Student: The target is the HPr-like protein Crh from Oscillospiraceae: MIRVKITDRNGLHARPAGLVTSIAQAYPGEVFLEKGHERCNAKNIFAVMALEAEYGDFVNVIACGKNSEKIEKEIEKAIQGFDEASSGERSF

The starting nanobody, numbered sequentially along its chain, is: QVQLQESGGGLVQAGGSLRLSCAASEHISDDYNLGWFRQAPGKEREFVAAIILAVGFTYYADSVKGRFTISRDNAKRTQYLQMSSLKPEDTAVYYCAAKSLFGAITAAEQYQYWGQGTQVTVSS

The predicted pose of the binder on its target:
Amino acid sequence: MIRVKITDRNGLHARPAGLVTSIAQAYPGEVFLEKGHERCNAKNIFAVMALEAEYGDFVNVIACGKNSEKIEKEIEKAIQGFDEASSGERSF
Amino acid sequence: QVQLQESGGGLVQAGGSLRLSCAASEHISDDYNLGWFRQAPGKEREFVAAIILAVGFTYYADSVKGRFTISRDNAKRTQYLQMSSLKPEDTAVYYCAAKSLFGAITAAEQYQYWGQGTQVTVSS
């Protein structure tokens, strides 16, 4: 489990929700997002958007199974977007 | 409508390498996922590799992990599949494909745009 701050000014809208869902669906184990006491299946984009996580909110990312920590970090990237603006580096 | 075209296929000896290219007729937004699939005669199309462009997440079928690498150039119109340590069982028609953000990146039925395919033949 990791705790992620929402840094997108539009919150967890369709674009980051779609990225989260795509990563989660590639993972064989269960993946959940949790805001406060609300928990949702991260493989369901509508459930992710229904959390209504906003800028500045905290969301827990919970993956169950092998390599859970790695997939949780990839989902963190999807929630927060690319870390390109601060470094100026891209690996494309 | 976006058109995809593969190139770089051919005949190569086992242990060899090939680089497949996939060119798009138009710019493909970073909101798309790009993938590679392959189909051997008499078999269903199988997942090989994918990239979620927006975050650079790459995912590979177990059969190609450590041997194949998916990438994209800065022009963002071309993706590549670098194949190394090739085996006869890698012989297939290779297809590049693109999908929107929704749906599983490993599921062929989730991909909206497909290339025509390029033959890769690995001889022993």

Tutor: All structures and binding effects here are computed estimates that only experiments could confirm.

Student: The first round is Y59V, in the binder's CDR2, where the tyrosine grazes the target's A26. What happens?

Tutor: It is a predicted gain and becomes the template. The binder shifts and V59 packs against A26, so a compact nonpolar group probably fits this helix surface better.

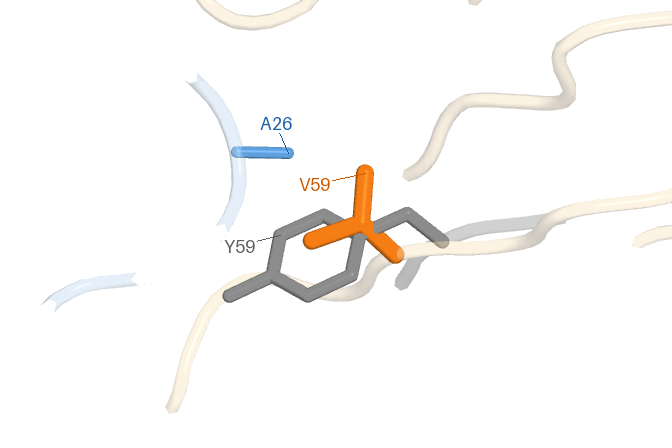
Y59V beside the target's A26, with the old side chain gray, the new one orange and target residues blue. Dashes in these pictures mark polar contacts in a single prediction; the text follows the consensus of the predictions, so the two can differ.

Student: What about F57M+A104G? F57 lies against the target's I23, A26, I71 and E74, and in CDR3 the A104 backbone hydrogen-bonds to its Q25.

Tutor: The pair badly underperforms in silico, and no reliable pose emerges. Losing the ring or loosening CDR3 could be responsible. The template stays.

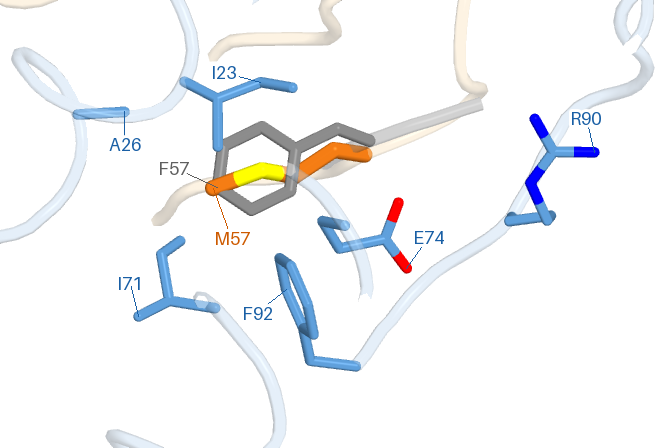
F57M with the target's I23, A26, I71 and E74.

Student: And I52V, shortening a CDR2 side chain that rests on the target's S22 and I23?

Tutor: It is predicted to be harmless, but is not kept. V52 only brushes L19 and S22, and the binder's F102 leaves A14 and G18. In the shifted pose, its N33 gains a hydrogen bond to S22, which may compensate.

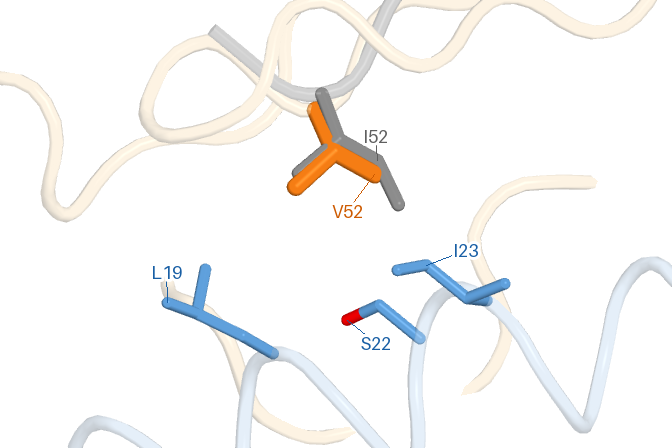
I52V with the target's L19, S22 and I23.

Student: Next is I52F+L101I+A104S. Besides the contacts of I52 and A104, this involves L101, which packs on the target's R15, G18 and L19 and bonds to S22 through its backbone.

Tutor: The combination outperforms in silico and is the new template. F52 covers S22 and I23, I101 retains R15 and L19, and S104 has no lasting contact. The binder repositions, with F57 and I105 leaving A26, while its D30 and G103 backbones bond to R15 and S22, respectively. Those bonds may help, but no single substitution can take the credit.

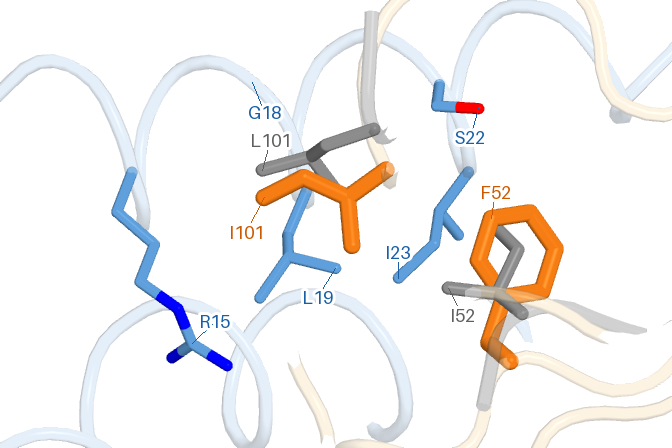
L101I and I52F with the target's R15, G18, L19, S22 and I23.

Student: D30 in CDR1 now has that backbone bond to the target's R15. What does D30A do?

Tutor: The prediction is essentially unchanged, so the template stands. The pose moves and A30 merely skims R15 and D83, suggesting that neither the acid nor that bond is essential.

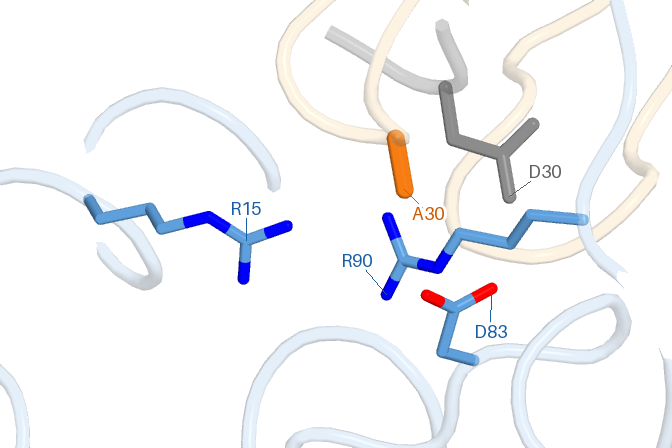
D30A near the target's R15 and D83.

Student: How about F57N, where the ring sits on the target's I23, I71 and E74?

Tutor: That is predicted to destabilize the complex severely, and is dropped. No dependable pose remains, probably because a small polar amide cannot cover the two isoleucines as phenylalanine does.

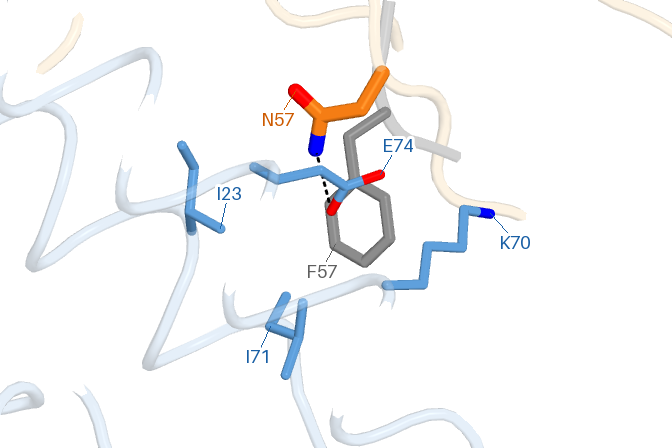
F57N with the target's I23, K70, I71 and E74.

Student: F52Y adds a hydroxyl to the ring lying on the target's S22 and I23. How does it fare?

Tutor: It gives a predicted loss, so F52 stays. Tyrosine keeps the packing and hydrogen-bonds to S22, including its backbone, but the pose shifts. The new bonds may not repay the cost of stripping water from the hydroxyl.

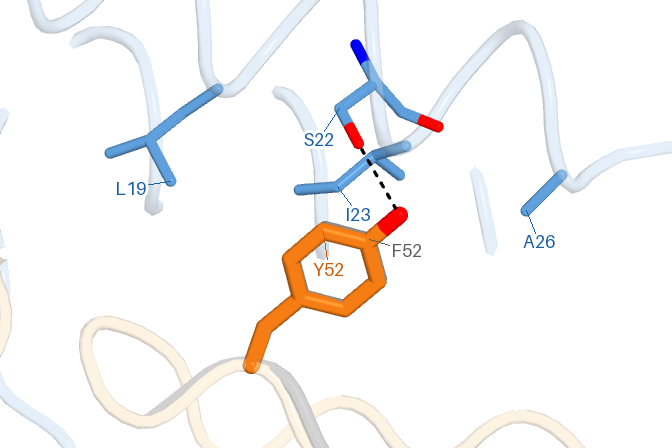
F52Y near the target's S22 and I23, with the old binder overlaid on the new pose.

Student: What of D30G+L53Q+A107T? D30 has its backbone bond to the target's R15, while L53 in CDR2 and A107 in CDR3 make no consistent contact.

Tutor: Together they are predicted to be helpful, and form the next template. G30 keeps the bond, Q53 packs on the target's A85, and T107 stays off the interface. F57 also reaches K70. The added packing may explain the gain, though the individual contributions are unresolved.

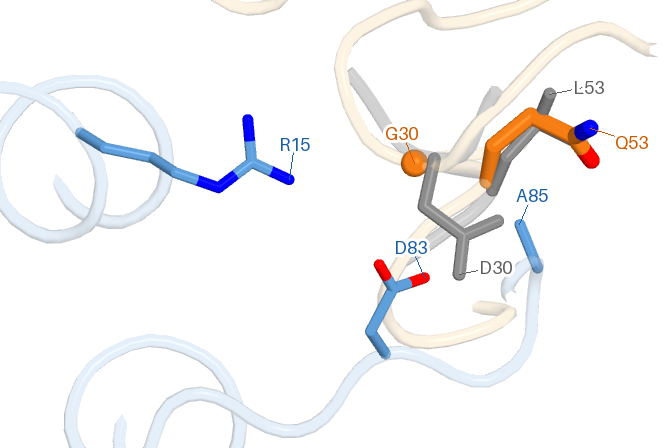
D30G and L53Q near the target's R15, D83 and A85, with the old binder overlaid on the new pose.

Student: And V59T, at the valine resting on the target's A26?

Tutor: The predicted loss is large, and valine stays. T59 still packs on A26, but the binder loses its G30 bond to R15 and its F57 contact with K70. The two side chains are similar in shape, so polarity is the likely problem.

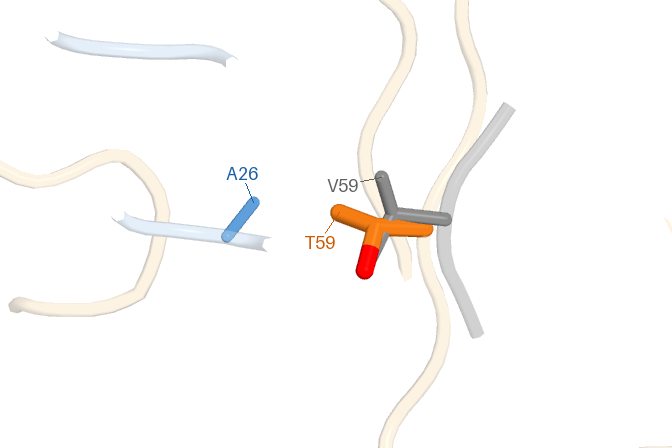
V59T beside the target's A26.

Student: Take Y32F+F52V+F57G. Y32 in CDR1 has no stable contact, F52 touches the target's S22, I23 and A26, and F57 its I23, K70, I71 and E74.

Tutor: This set is predicted to be very harmful and is discarded, with no credible pose. Removing both rings plausibly uncovers the patch around I23. Valine was tolerated at 52 in an earlier template, which makes F57G the stronger suspect.

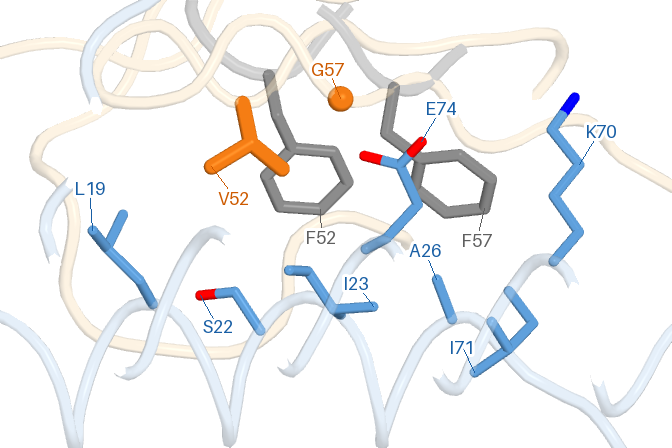
F52V and F57G with target residues including S22, I23, I71 and E74.

Student: V55 in CDR2 packs against the target's K77 and A78. What comes of V55G?

Tutor: It underperforms heavily in silico and is set aside. The pose becomes uncertain, perhaps because glycine removes the packing and makes the loop more flexible.

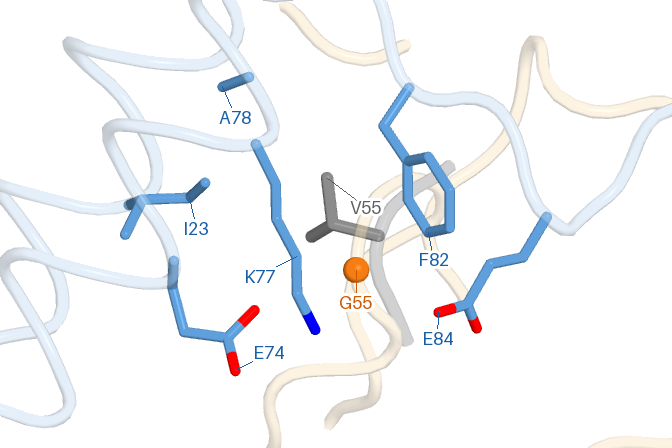
V55G near the target's K77 and A78, with the variant overlaid on the earlier pose.

Student: Its neighbor G56 only grazes the target's E84. What about G56S?

Tutor: A large predicted loss leaves the template as it is. S56 still grazes E84, but the binder shifts, losing G30's bond to R15 and F57's contact with K70. The local contact does not explain this; the loop may need a backbone shape that favors glycine.

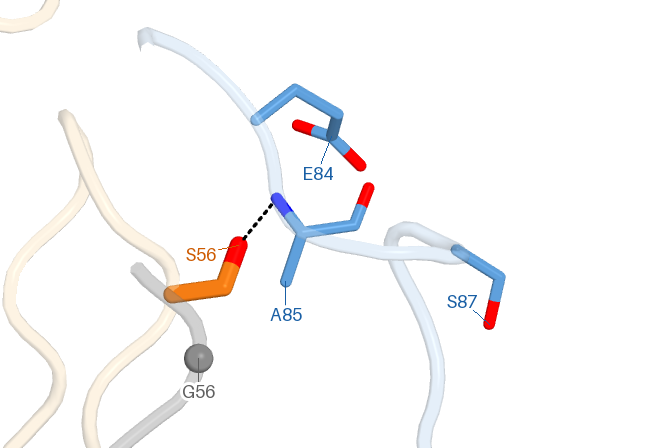
G56S near the target's E84, A85 and S87.

Student: D31 in CDR1 forms a salt bridge with the target's R15. How does D31Q do?

Tutor: It is predicted to destabilize the complex greatly, so D31 remains. Neutral Q31 hardly reaches R15. As the pose moves, the binder also loses A54's backbone bond and framework R72's salt bridge, both to E84, and F57's contact with K70. The charge pair seems to hold the wider interface in position.

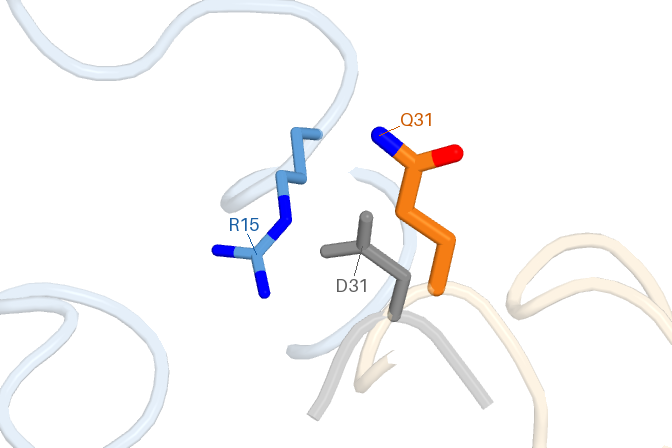
D31Q beside the target's R15.

Student: And D31E+A54N? D31 pairs with the target's R15, and A54 in CDR2 bonds backbone to backbone with its E84.

Tutor: This falls far below the template in silico and is not adopted. No trustworthy pose appears, although the charge is retained. Glutamate may be too long, or asparagine may crowd the target's loop.

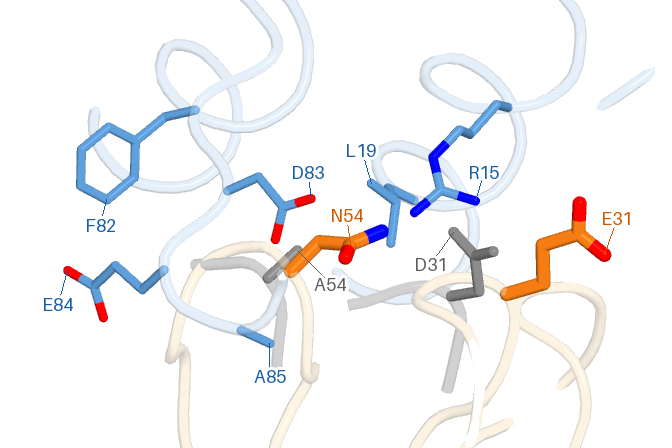
A54N and D31E with the target's R15 and F82 through A85.

Student: Next comes Y32I+Q53R+F57K. Y32 has no regular partner, Q53 touches the target's A85, and F57 spans its I23, K70, I71 and E74.

Tutor: The result is a steep predicted loss, with no settled pose, so none is kept. A charged lysine probably suits the isoleucines poorly, even with E74 nearby, though the other substitutions may contribute.

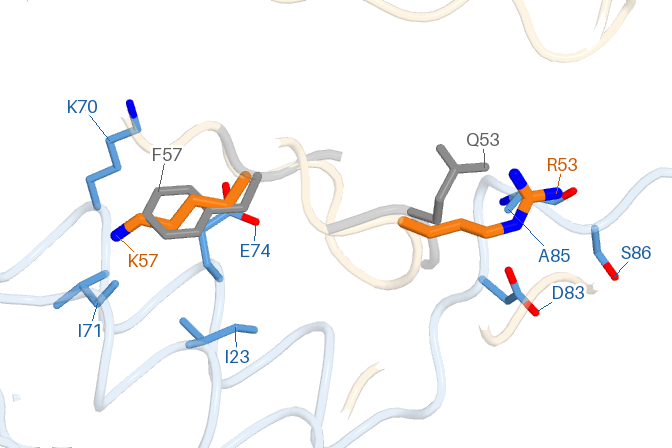
F57K and Q53R near the target's I23, I71, E74 and A85, with the variant overlaid on the earlier pose.

Student: What about D31S+Y32F+G103P? D31 bridges to the target's R15, Y32 makes no firm contact, and G103's backbone bonds to S22.

Tutor: They are predicted to be highly harmful, and the template holds. There is no convincing pose. Serine lacks the charge, while proline restricts the backbone and has no amide hydrogen to donate, so either could be to blame.

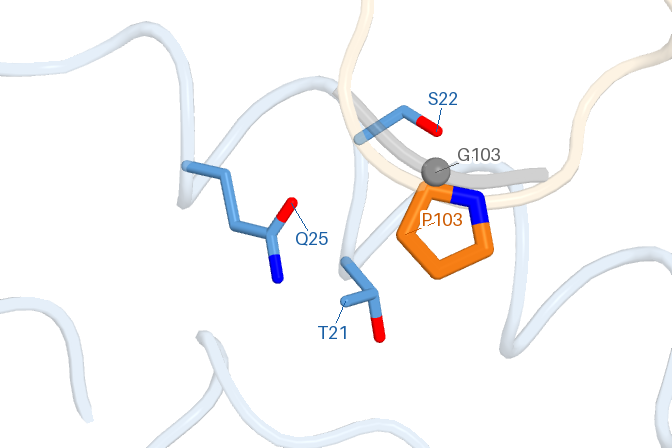
G103P with the target's T21, S22 and Q25.

Student: And Y32M+V55L? Y32 is again without steady contact, and V55 sits on the target's K77 and A78.

Tutor: This pair is predicted to stabilize the complex and becomes the template. L55 keeps both contacts and adds I23 and F82, while M32 has no lasting partner. Leucine probably fills the nonpolar space better, although an indirect effect of M32 cannot be excluded.

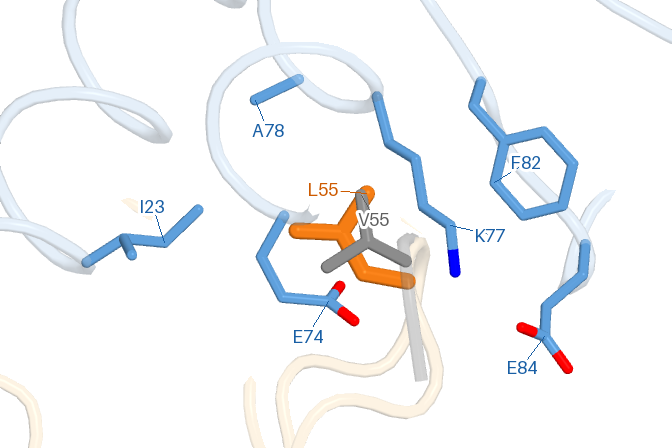
V55L with the target's I23, K77, A78 and F82.

Student: How does A54L+I101V+F102I fare? A54 packs on the target's D83 and bonds to its E84 backbone. I101 touches R15 and L19, and F102 touches A14, G18 and I45.

Tutor: It underperforms drastically in silico, yields no reliable pose, and is dropped. Leucine may crowd the target's loop, or the smaller CDR3 side chains may leave gaps.

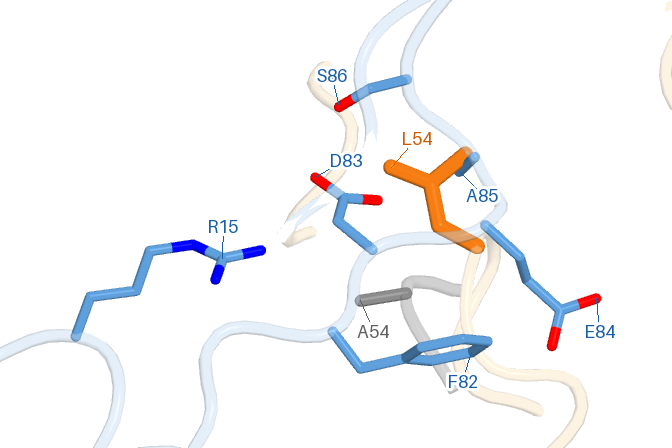
A54L near the target's D83 and E84, with the variant overlaid on the earlier pose.

Student: Which design is best overall, and what does this target want?

Tutor: The template from Y32M+V55L, which far outperforms the start in silico and has a confidently modelled interface: QVQLQESGGGLVQAGGSLRLSCAASEHISGDMNLGWFRQAPGKEREFVAAIFQALGFTVYADSVKGRFTISRDNAKRTQYLQMSSLKPEDTAVYYCAAKSIFGSITTAEQYQYWGQGTQVTVSS

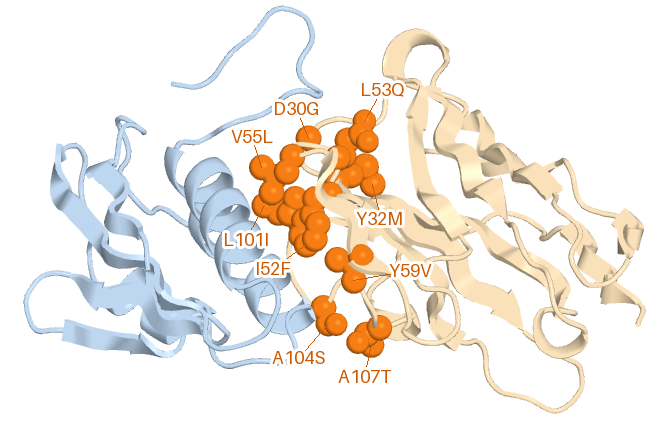
The final complex, with the target pale blue, the binder pale orange and side chains differing from the start as orange spheres.

Tutor: The predictions favor a nonpolar CDR2 face, with the binder's F52, L55 and F57 gathered around the target's I23, and V59 on A26. They favor the acidic D31 opposite R15, and a flexible glycine at 56. The binder's A54 and R72 hold E84, I101 and F102 cover the surface around L19 and I45, and G103 bonds to S22, though these roles are never tested singly.

Position 30 tolerates small neutral residues. The changes to avoid, on these predictions, are adding polar groups at 52, 57 or 59, removing the side chain at 55, replacing G56, and neutralizing D31.